A cysteine sits on a helix of the DUF6894 domain-containing protein from Bradyrhizobium, with a tyrosine one turn before it, a leucine one turn after, and aspartates scattered all around. This greasy patch in acidic surroundings is the site our nanobody faces. Every structure and binding effect we discuss is computed, and none is measured.

The target sequence is: MPKFYFNICSGDRLNDRDELGQELPDRRAAWEVATRYAGDCLRDLDGDLQPDDDWRLEVQTEDGARVLQISIRASLG

The starting nanobody is: QLQLVESGGGLVQAGGSMRLSCAASRNIRPYSLGWHRQAPGKQRELVAKIISGLANYADSVKGRFTISRDNTKNTVYLQMNSLKVEDTAVYYCAAIHWRTGDEYWGQGTQVTVSS

Computed backbone of the complex, before any changes:
């Protein structure tokens, strides 16, 4: 099975690198994991996401190619 | 800020089981949580990581170790089964805040597996 790596970034900063990865059958499976993971992260931040943060979940394959990205940004007003 | 304290280590015979605990001083929900180990003369290595509800393991422990978290007790666990002499190491709990990237480590707990 292909391996996908789920990294958390903010701005130009890599906050949490996925060193181990996850074996998943295809990109559709990786997308489903990514959406669930991003949703869980947003819930569990519980208000710590600041306005204008550039928070992203980036999914890469083993060769380093970014195959999907979910961005969450909050703003006032 | 976040303090992590490991416990549960000690001496165990090969083939045995042991459970490590990592107590956090505050809410662990916004953190990526993992266990690392460092054997004598070796580099520290990631053993297990739990991201939301997903657990991932190094190949050397897959099928034998289980990471879990209890958010209500602010505690992370590592269940270690079928222990081998090669598992002998100091085990460290680590947390990384998802928004800031701030990294926190415990002091470690020794696990010694005797033949």
């Amino acid at each position: 099975m292909p391996k996908f790596y789920f990294n958390i970034c903010s701005g130009d900063r890599l906050n949490d690198r996925d060193e181990l990865g996850q074996e998943l059958p295809d990109r559709r499976a990786a997308w489903e994991v990514a959406t669930r993971y991003a949703g869980d992260c947003l819930r569990d931040l519980d208000g710590d996401l600041q306005p204008d943060d550039d928070w992203r979940l980036e999914v890469q394959t083993e060769d380093g190619a970014r195959v999907l990205q979910i961005s969450i940004r909050a703003s006032l007003g | 800020q976040l303090q992590l304290v490991e416990s549960g280590g000690g001496l165990v015979q090969a083939g045995g089981s042991m459970r490590l605990s990592c107590a956090a001083s505050r809410n662990i929900r916004p953190y990526s949580l993992g266990w690392h180990r460092q054997a004598p003369g070796k580099q520290r290595e990631l053993v297990a990581k739990i991201i939301s509800g997903l657990a991932n393991y190094a190949d050397s422990v897959k099928g034998r170790f289980t990471i879990s978290r209890d958010n209500t007790k602010n505690t992370v666990y590592l269940q270690m089964n079928s222990l081998k002499v090669e598992d002998t190491a100091v085990y460290y709990c680590a947390a990384i805040h998802w928004r800031t990237g701030d990294e926190y480590w415990g002091q470690g707990t020794q696990v010694t597996v005797s033949s």

Numbering runs sequentially along each chain, without an antibody scheme. Each design is built on the best so far, which we call the reference, and compared with it.

What is Y57F likely to do to binding? Likely nothing, and the reference stays. The binder's Tyr57, in CDR2, only grazes the target's Leu20, and phenylalanine does the same. The hydroxyl seems to have no job at this interface.

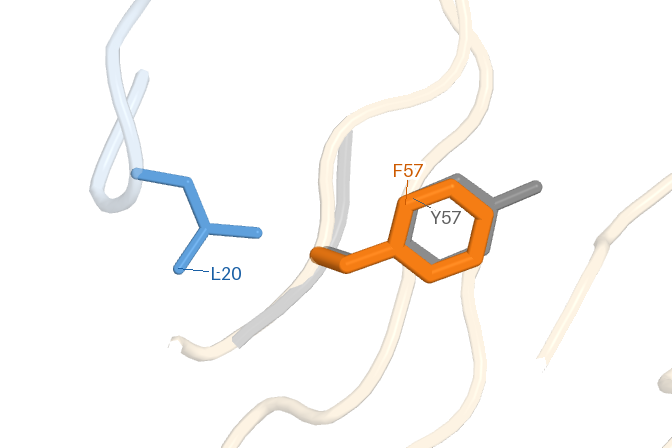
Y57F beside the target's Leu20, with the old side chain in gray, the new one in orange and the target in blue. Dashes in these pictures mark polar contacts in a single prediction; a bond that most other predictions lack is treated as absent in the text.

Is it true that N56D would leave binding unaffected? No, binding is predicted to drop. The binder's Asn56, in CDR2, rests against the target's Leu20 and hydrogen-bonds to the backbone of its Gly21. Aspartate keeps the packing but lacks the amide's hydrogen-bond donor, and it brings a negative charge near the target's Asp18. Some contacts shift elsewhere, but repulsion from this acidic loop is a plausible cause.

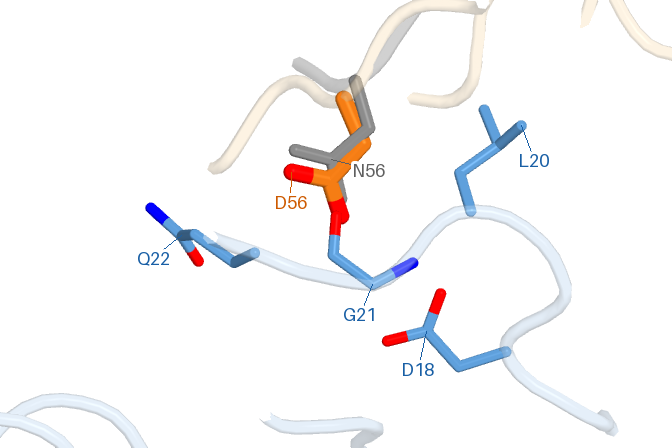
N56D with the target's Asp18, Leu20, Gly21 and Gln22.

Does I51T make the association less stable? No, the modelled association becomes more stable, and this design becomes the reference. At this CDR2 position, isoleucine and threonine both lie against the target's helical Tyr37, while the binder's neighbouring Ser52 switches its hydrogen bond from the target's Asp40 to Asp44. A smaller, more polar side chain may suit the acidic surroundings, though the contacts offer no clear explanation.

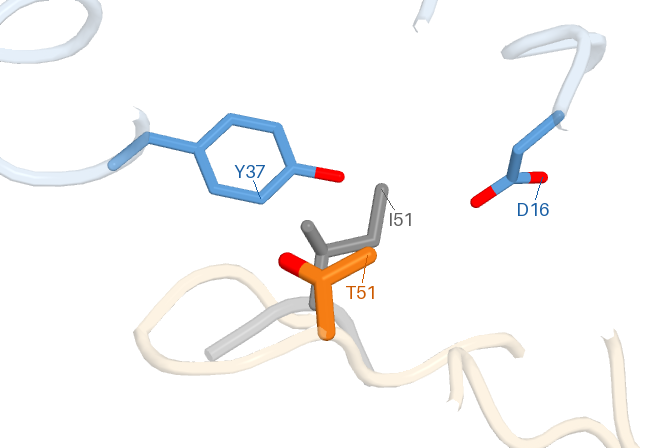
I51T with the target's Asp16 and Tyr37.

What should we expect R29K to do to binding? Likely nothing, so arginine stays. The binder's Arg29, in CDR1, leans on Asp44 of the target helix, and lysine preserves that contact. Both are long and positive, which probably makes them interchangeable here.

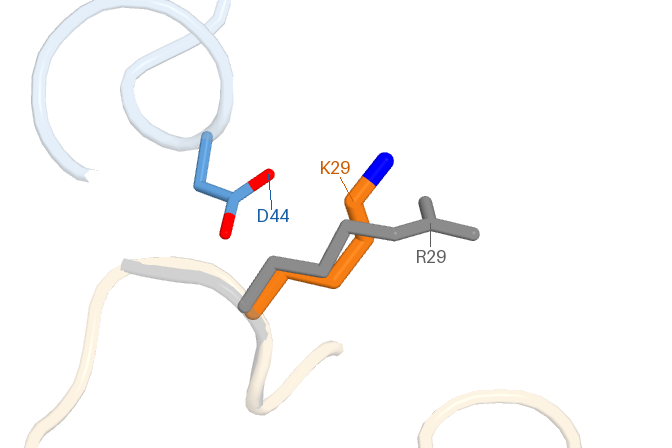
R29K beside the target's Asp44.

Would R29L leave binding unaffected? No, predicted binding falls. Leucine still meets the target's Asp44, and the binder's Arg99 even gains a backbone hydrogen bond to the target's Arg13. Since lysine serves at position 29 and leucine falls short, we can infer that positive charge matters beside this acidic stretch.

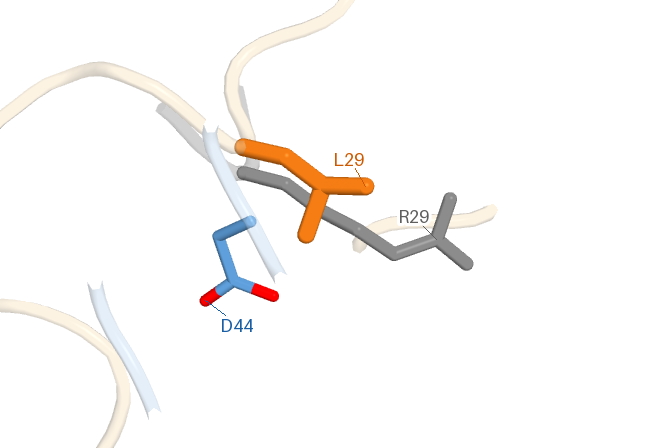
R29L beside the target's Asp44.

Do S32Y, Y57H, R99G and G101S together make the association less stable? Yes, it is predicted to be far less stable. In the reference, the binder's Ser32 hydrogen-bonds to the target's Asp16, and its Arg99 engages the target's Asn15, Asp48 and Gln50. The binder's Tyr57 and Gly101 merely brush the surface.

The variant cannot be placed reliably on the target, so we have no new contacts to read. Tyrosine might crowd position 32, and glycine might loosen CDR3, but we cannot assign the loss to any one mutation.

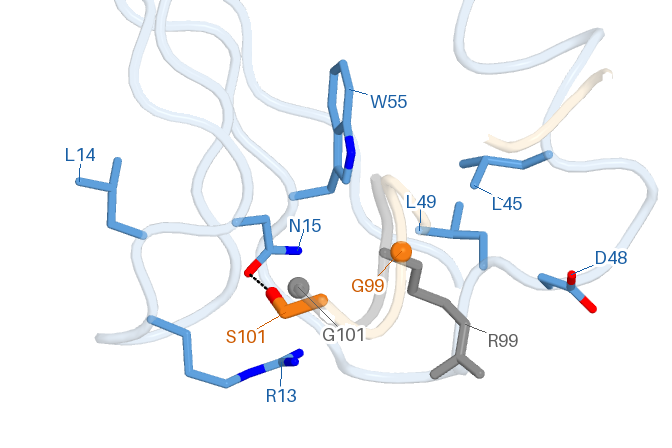
R99G and G101S with target residues including Arg13, Asn15, Asp48 and Trp55.

What is L54T likely to do to binding? Likely diminish it. The binder's Leu54, in CDR2, fits against Gln22 in a target loop and Val33 on the target helix. Threonine loses Val33 and hardly reaches Gln22, which suggests that a longer nonpolar side chain is needed to span this gap.

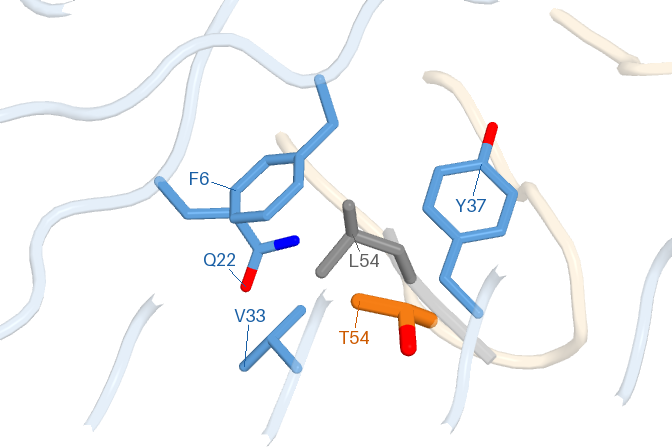
L54T with the target's Phe6, Gln22, Val33 and Tyr37.

Is it true that W98M would leave binding as it is? No, computed binding rises, and the mutation joins I51T in the reference. The binder's Trp98, in CDR3, packs against the target's Ile8 and Cys41, the cysteine we began with, while its backbone hydrogen-bonds to the target's Asn15.

Methionine keeps all of this, reaches the target's Leu45 and adds a backbone hydrogen bond to its Trp55. A flexible thioether chain probably settles between strand and helix more easily than a broad, rigid indole.

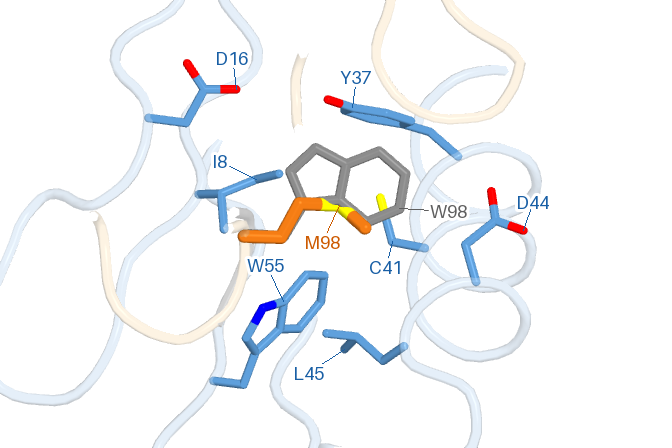
W98M among target residues including Ile8, Cys41, Leu45 and Trp55.

Do N56S, R99Y, T100L and G101T together destabilize the association? No, the prediction is a more stable complex, and all four pass into the reference. The binder's Arg99 already contacts the target's Asp48, Leu49, Gln50 and Asp53. Tyrosine covers that same stretch, extends the packing to the target's Ser10 and Trp55, and hydrogen-bonds to its Asp53 and the backbone of its Gln50.

Elsewhere in the binder, Ser56 stays against the target's Leu20, Leu100 gives up a backbone hydrogen bond to the target's Arg13, and Thr101 now rests on that arginine. The binder's Thr51 and Ala55 gain hydrogen bonds to the target's Asp16 and Gln22, respectively. The tyrosine is a tempting explanation, but the gain belongs to the group.

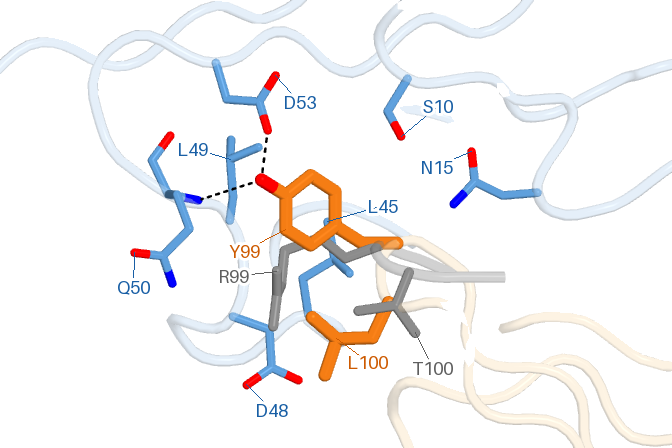
R99Y and T100L with target residues including Ser10, Asn15, Gln50 and Asp53.

What is S32D likely to do to binding? Likely diminish it greatly. The binder's Ser32, in CDR1, offers its hydroxyl to Asp16 on a target strand. Aspartate replaces that hydrogen bond with one carboxylate pressed against another, and the binder's Thr51 loses its own bond to Asp16. Repulsion at close quarters, together with the lost bonds, would account for so large a drop.

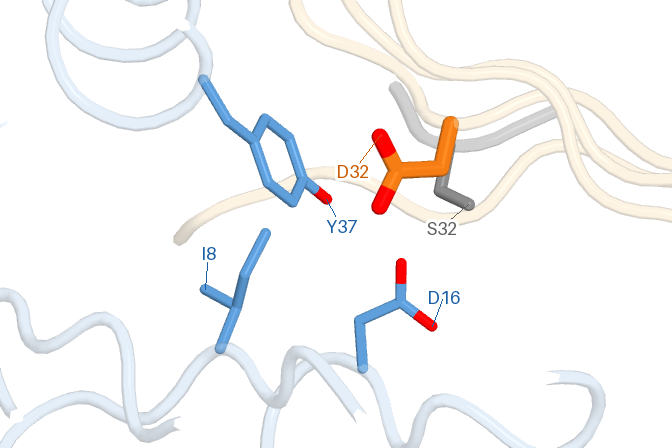
S32D with the target's Ile8, Asp16 and Tyr37.

Would T51N leave binding unaffected? Yes, predicted binding is essentially unchanged, and threonine stays. The binder's Thr51 hydrogen-bonds to the target's Asp16 and lies against its Tyr37. Asparagine keeps the packing and bonds to Tyr37 instead. Alongside some shifts elsewhere, one compact polar group seems to stand in for another.

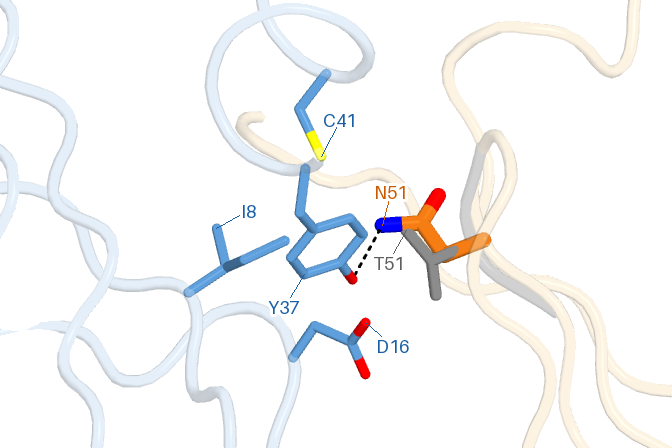
T51N with the target's Ile8, Asp16, Tyr37 and Cys41.

Do P30Y, K49E, Y57I and M98N together make the association less stable? Yes, far less stable by computation. In the reference, the binder's Lys49 forms a salt bridge with the target's Asp16 and hydrogen-bonds to the backbone of its Arg17. The binder's Met98 covers the hydrophobic patch, while its Pro30 and Tyr57 make only glancing contact.

No trustworthy arrangement emerges for this variant. Reversing a charge beside an aspartate and putting an amide on a greasy surface are both plausible causes, but this design cannot separate them from the other mutations.

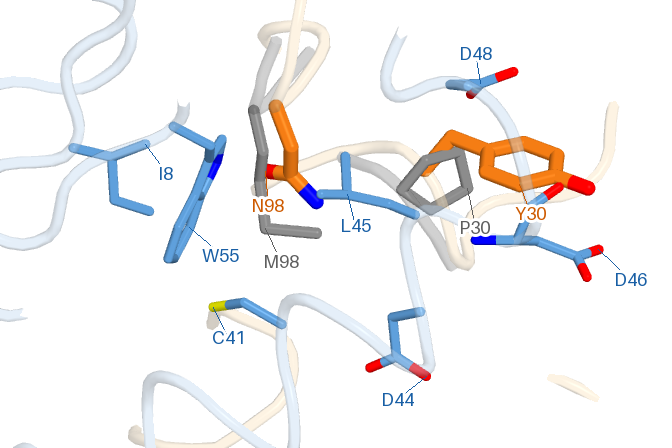
M98N and P30Y, laid onto the reference's pose, with target residues including Ile8, Cys41, Asp44 and Leu45.

What should we expect from Y99N? Likely no real change in binding, so tyrosine stays. Asparagine gives up the ring's contacts with the target's Gln50 and Asp53. It still touches the target's Leu49 and Trp55, hydrogen-bonds to its Ser10 and the backbone of its Asp48, and keeps the main-chain bonds to its Arg13 and Asn15. Apparently a smaller polar residue can do this job, so the earlier group's gain need not depend on an aromatic ring.

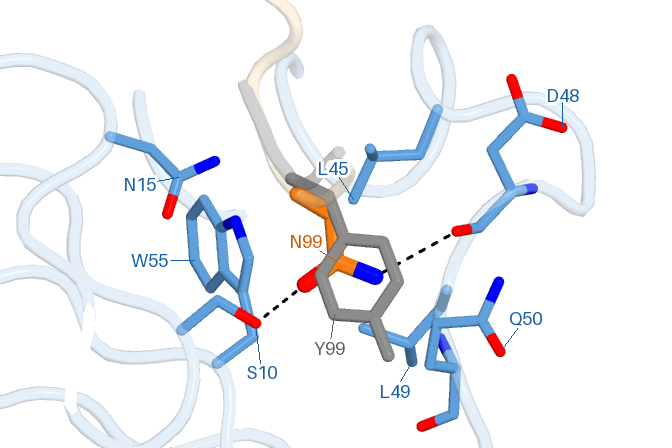
Y99N with target residues including Ser10, Asn15, Asp48 and Trp55.

Is it true that Y57A would leave binding unaffected? Yes, essentially so in the prediction, and the reference stands. Alanine skims the target's Leu20 just as the binder's Tyr57 does. With phenylalanine also tolerated, neither the hydroxyl nor the ring appears to contribute much.

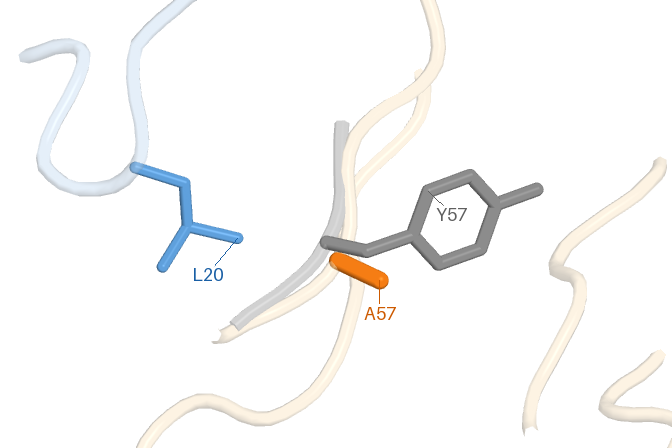
Y57A beside the target's Leu20.

Does S32E make the association less stable? Yes, the modelled association weakens. Glutamate removes the serine's hydrogen bond to the target's Asp16 and sets a like charge beside it, and the binder's Thr51 again lets go of Asp16. The penalty is smaller than with aspartate, perhaps because the longer chain can turn its charge aside, or because the binder's Lys49 gains a salt bridge with the target's Asp18.

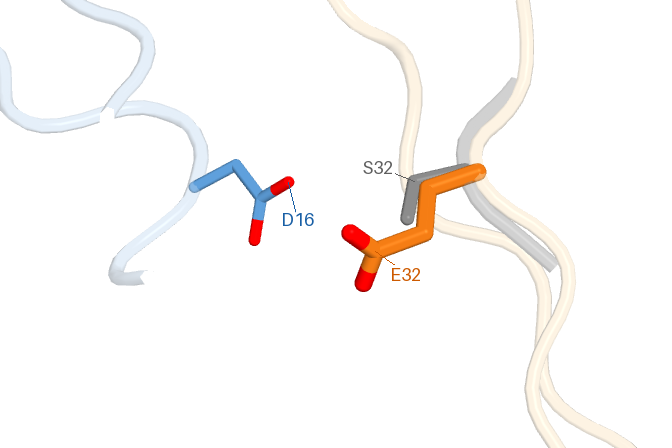
S32E beside the target's Asp16.

What is T51R likely to do to binding? Likely diminish it. Where the binder's Thr51 meets the target's Asp16 and Tyr37, arginine makes salt bridges with the target's Asp16 and Asp18, hydrogen-bonds to Tyr37 and reaches the backbone of its Phe6. These contacts look attractive and do not explain the result. Confining a large charged group and stripping away its water may cost more than they repay, and the binder's Met98 also loses touch with the target's Asp44.

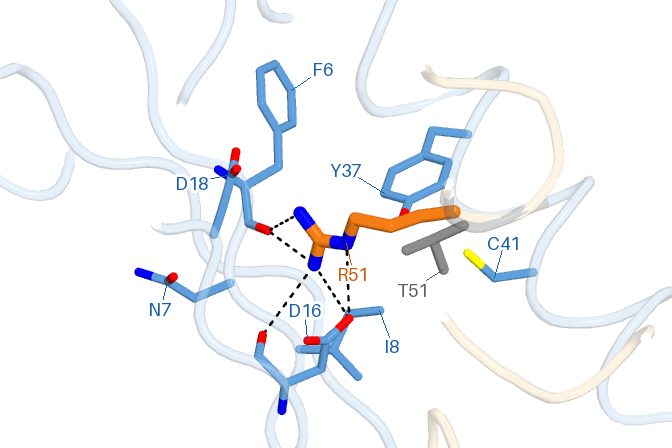
T51R with target residues including Phe6, Asp16, Asp18 and Tyr37.

Would S52W leave binding unaffected? No, binding is predicted to drop sharply. The binder's Ser52 sits against Asp40 of the target helix and hydrogen-bonds to its Asp44. Tryptophan keeps both interactions, so the local contacts give no obvious reason. Farther away, the binder's Met98 parts from Asp44, and its framework Asp59 loses a salt bridge with the target's Lys3. The bulky ring may be shifting the whole nanobody on its site.

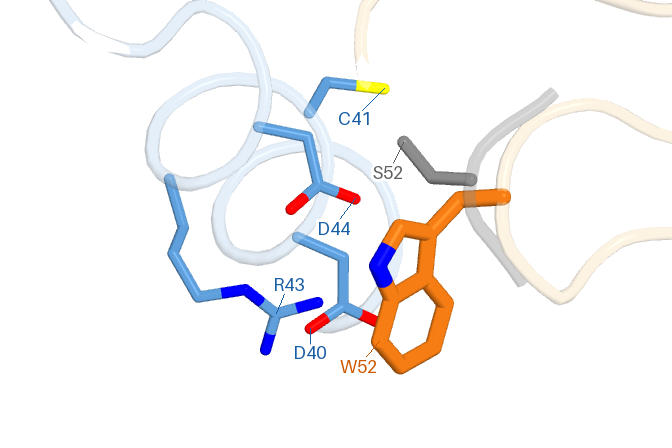
S52W with the target's Asp40, Cys41, Arg43 and Asp44.

The best design of the series carries I51T, N56S, W98M, R99Y, T100L and G101T. It is predicted to bind far better than the start, and its interface is modelled with confidence.

Its sequence is: QLQLVESGGGLVQAGGSMRLSCAASRNIRPYSLGWHRQAPGKQRELVAKITSGLASYADSVKGRFTISRDNTKNTVYLQMNSLKVEDTAVYYCAAIHMYLTDEYWGQGTQVTVSS

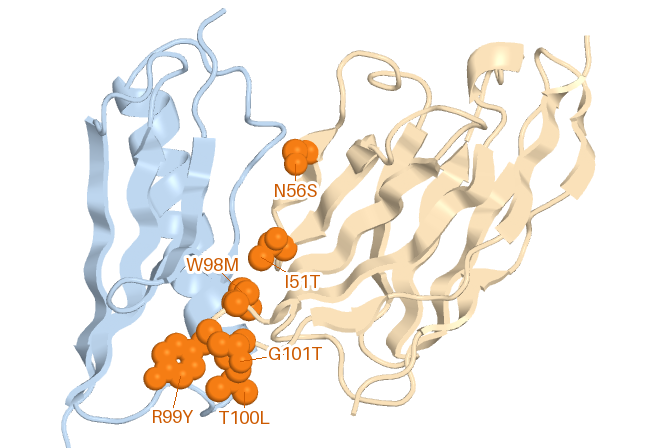
The whole final complex, with the target in pale blue, the binder in pale orange and the side chains that differ from the start as orange spheres.

So what does this target want from a binder? Around its Asp16, the predictions favor hydrogen-bond donors and a positive charge, supplied by the binder's Ser32, Lys49 and a compact polar residue at 51, either threonine or asparagine. On the target's Ile8, Cys41 and Leu45, they favor flexible, hydrophobic methionine over tryptophan at binder position 98. Next to it, tyrosine or asparagine at 99 serves, with its backbone bonded to the target's strand. Along the target helix, the favored binder has a positive residue at 29, a small serine at 52 and the reach of leucine at 54. Binder position 57 tolerates both phenylalanine and alanine.

The predictions disfavor acidic side chains at binder positions 32 and 56, leucine in place of the charge at 29, and a short polar residue at 54. They also disfavor bulky arginine at 51 and tryptophan at 52, even when the larger side chain makes more contact.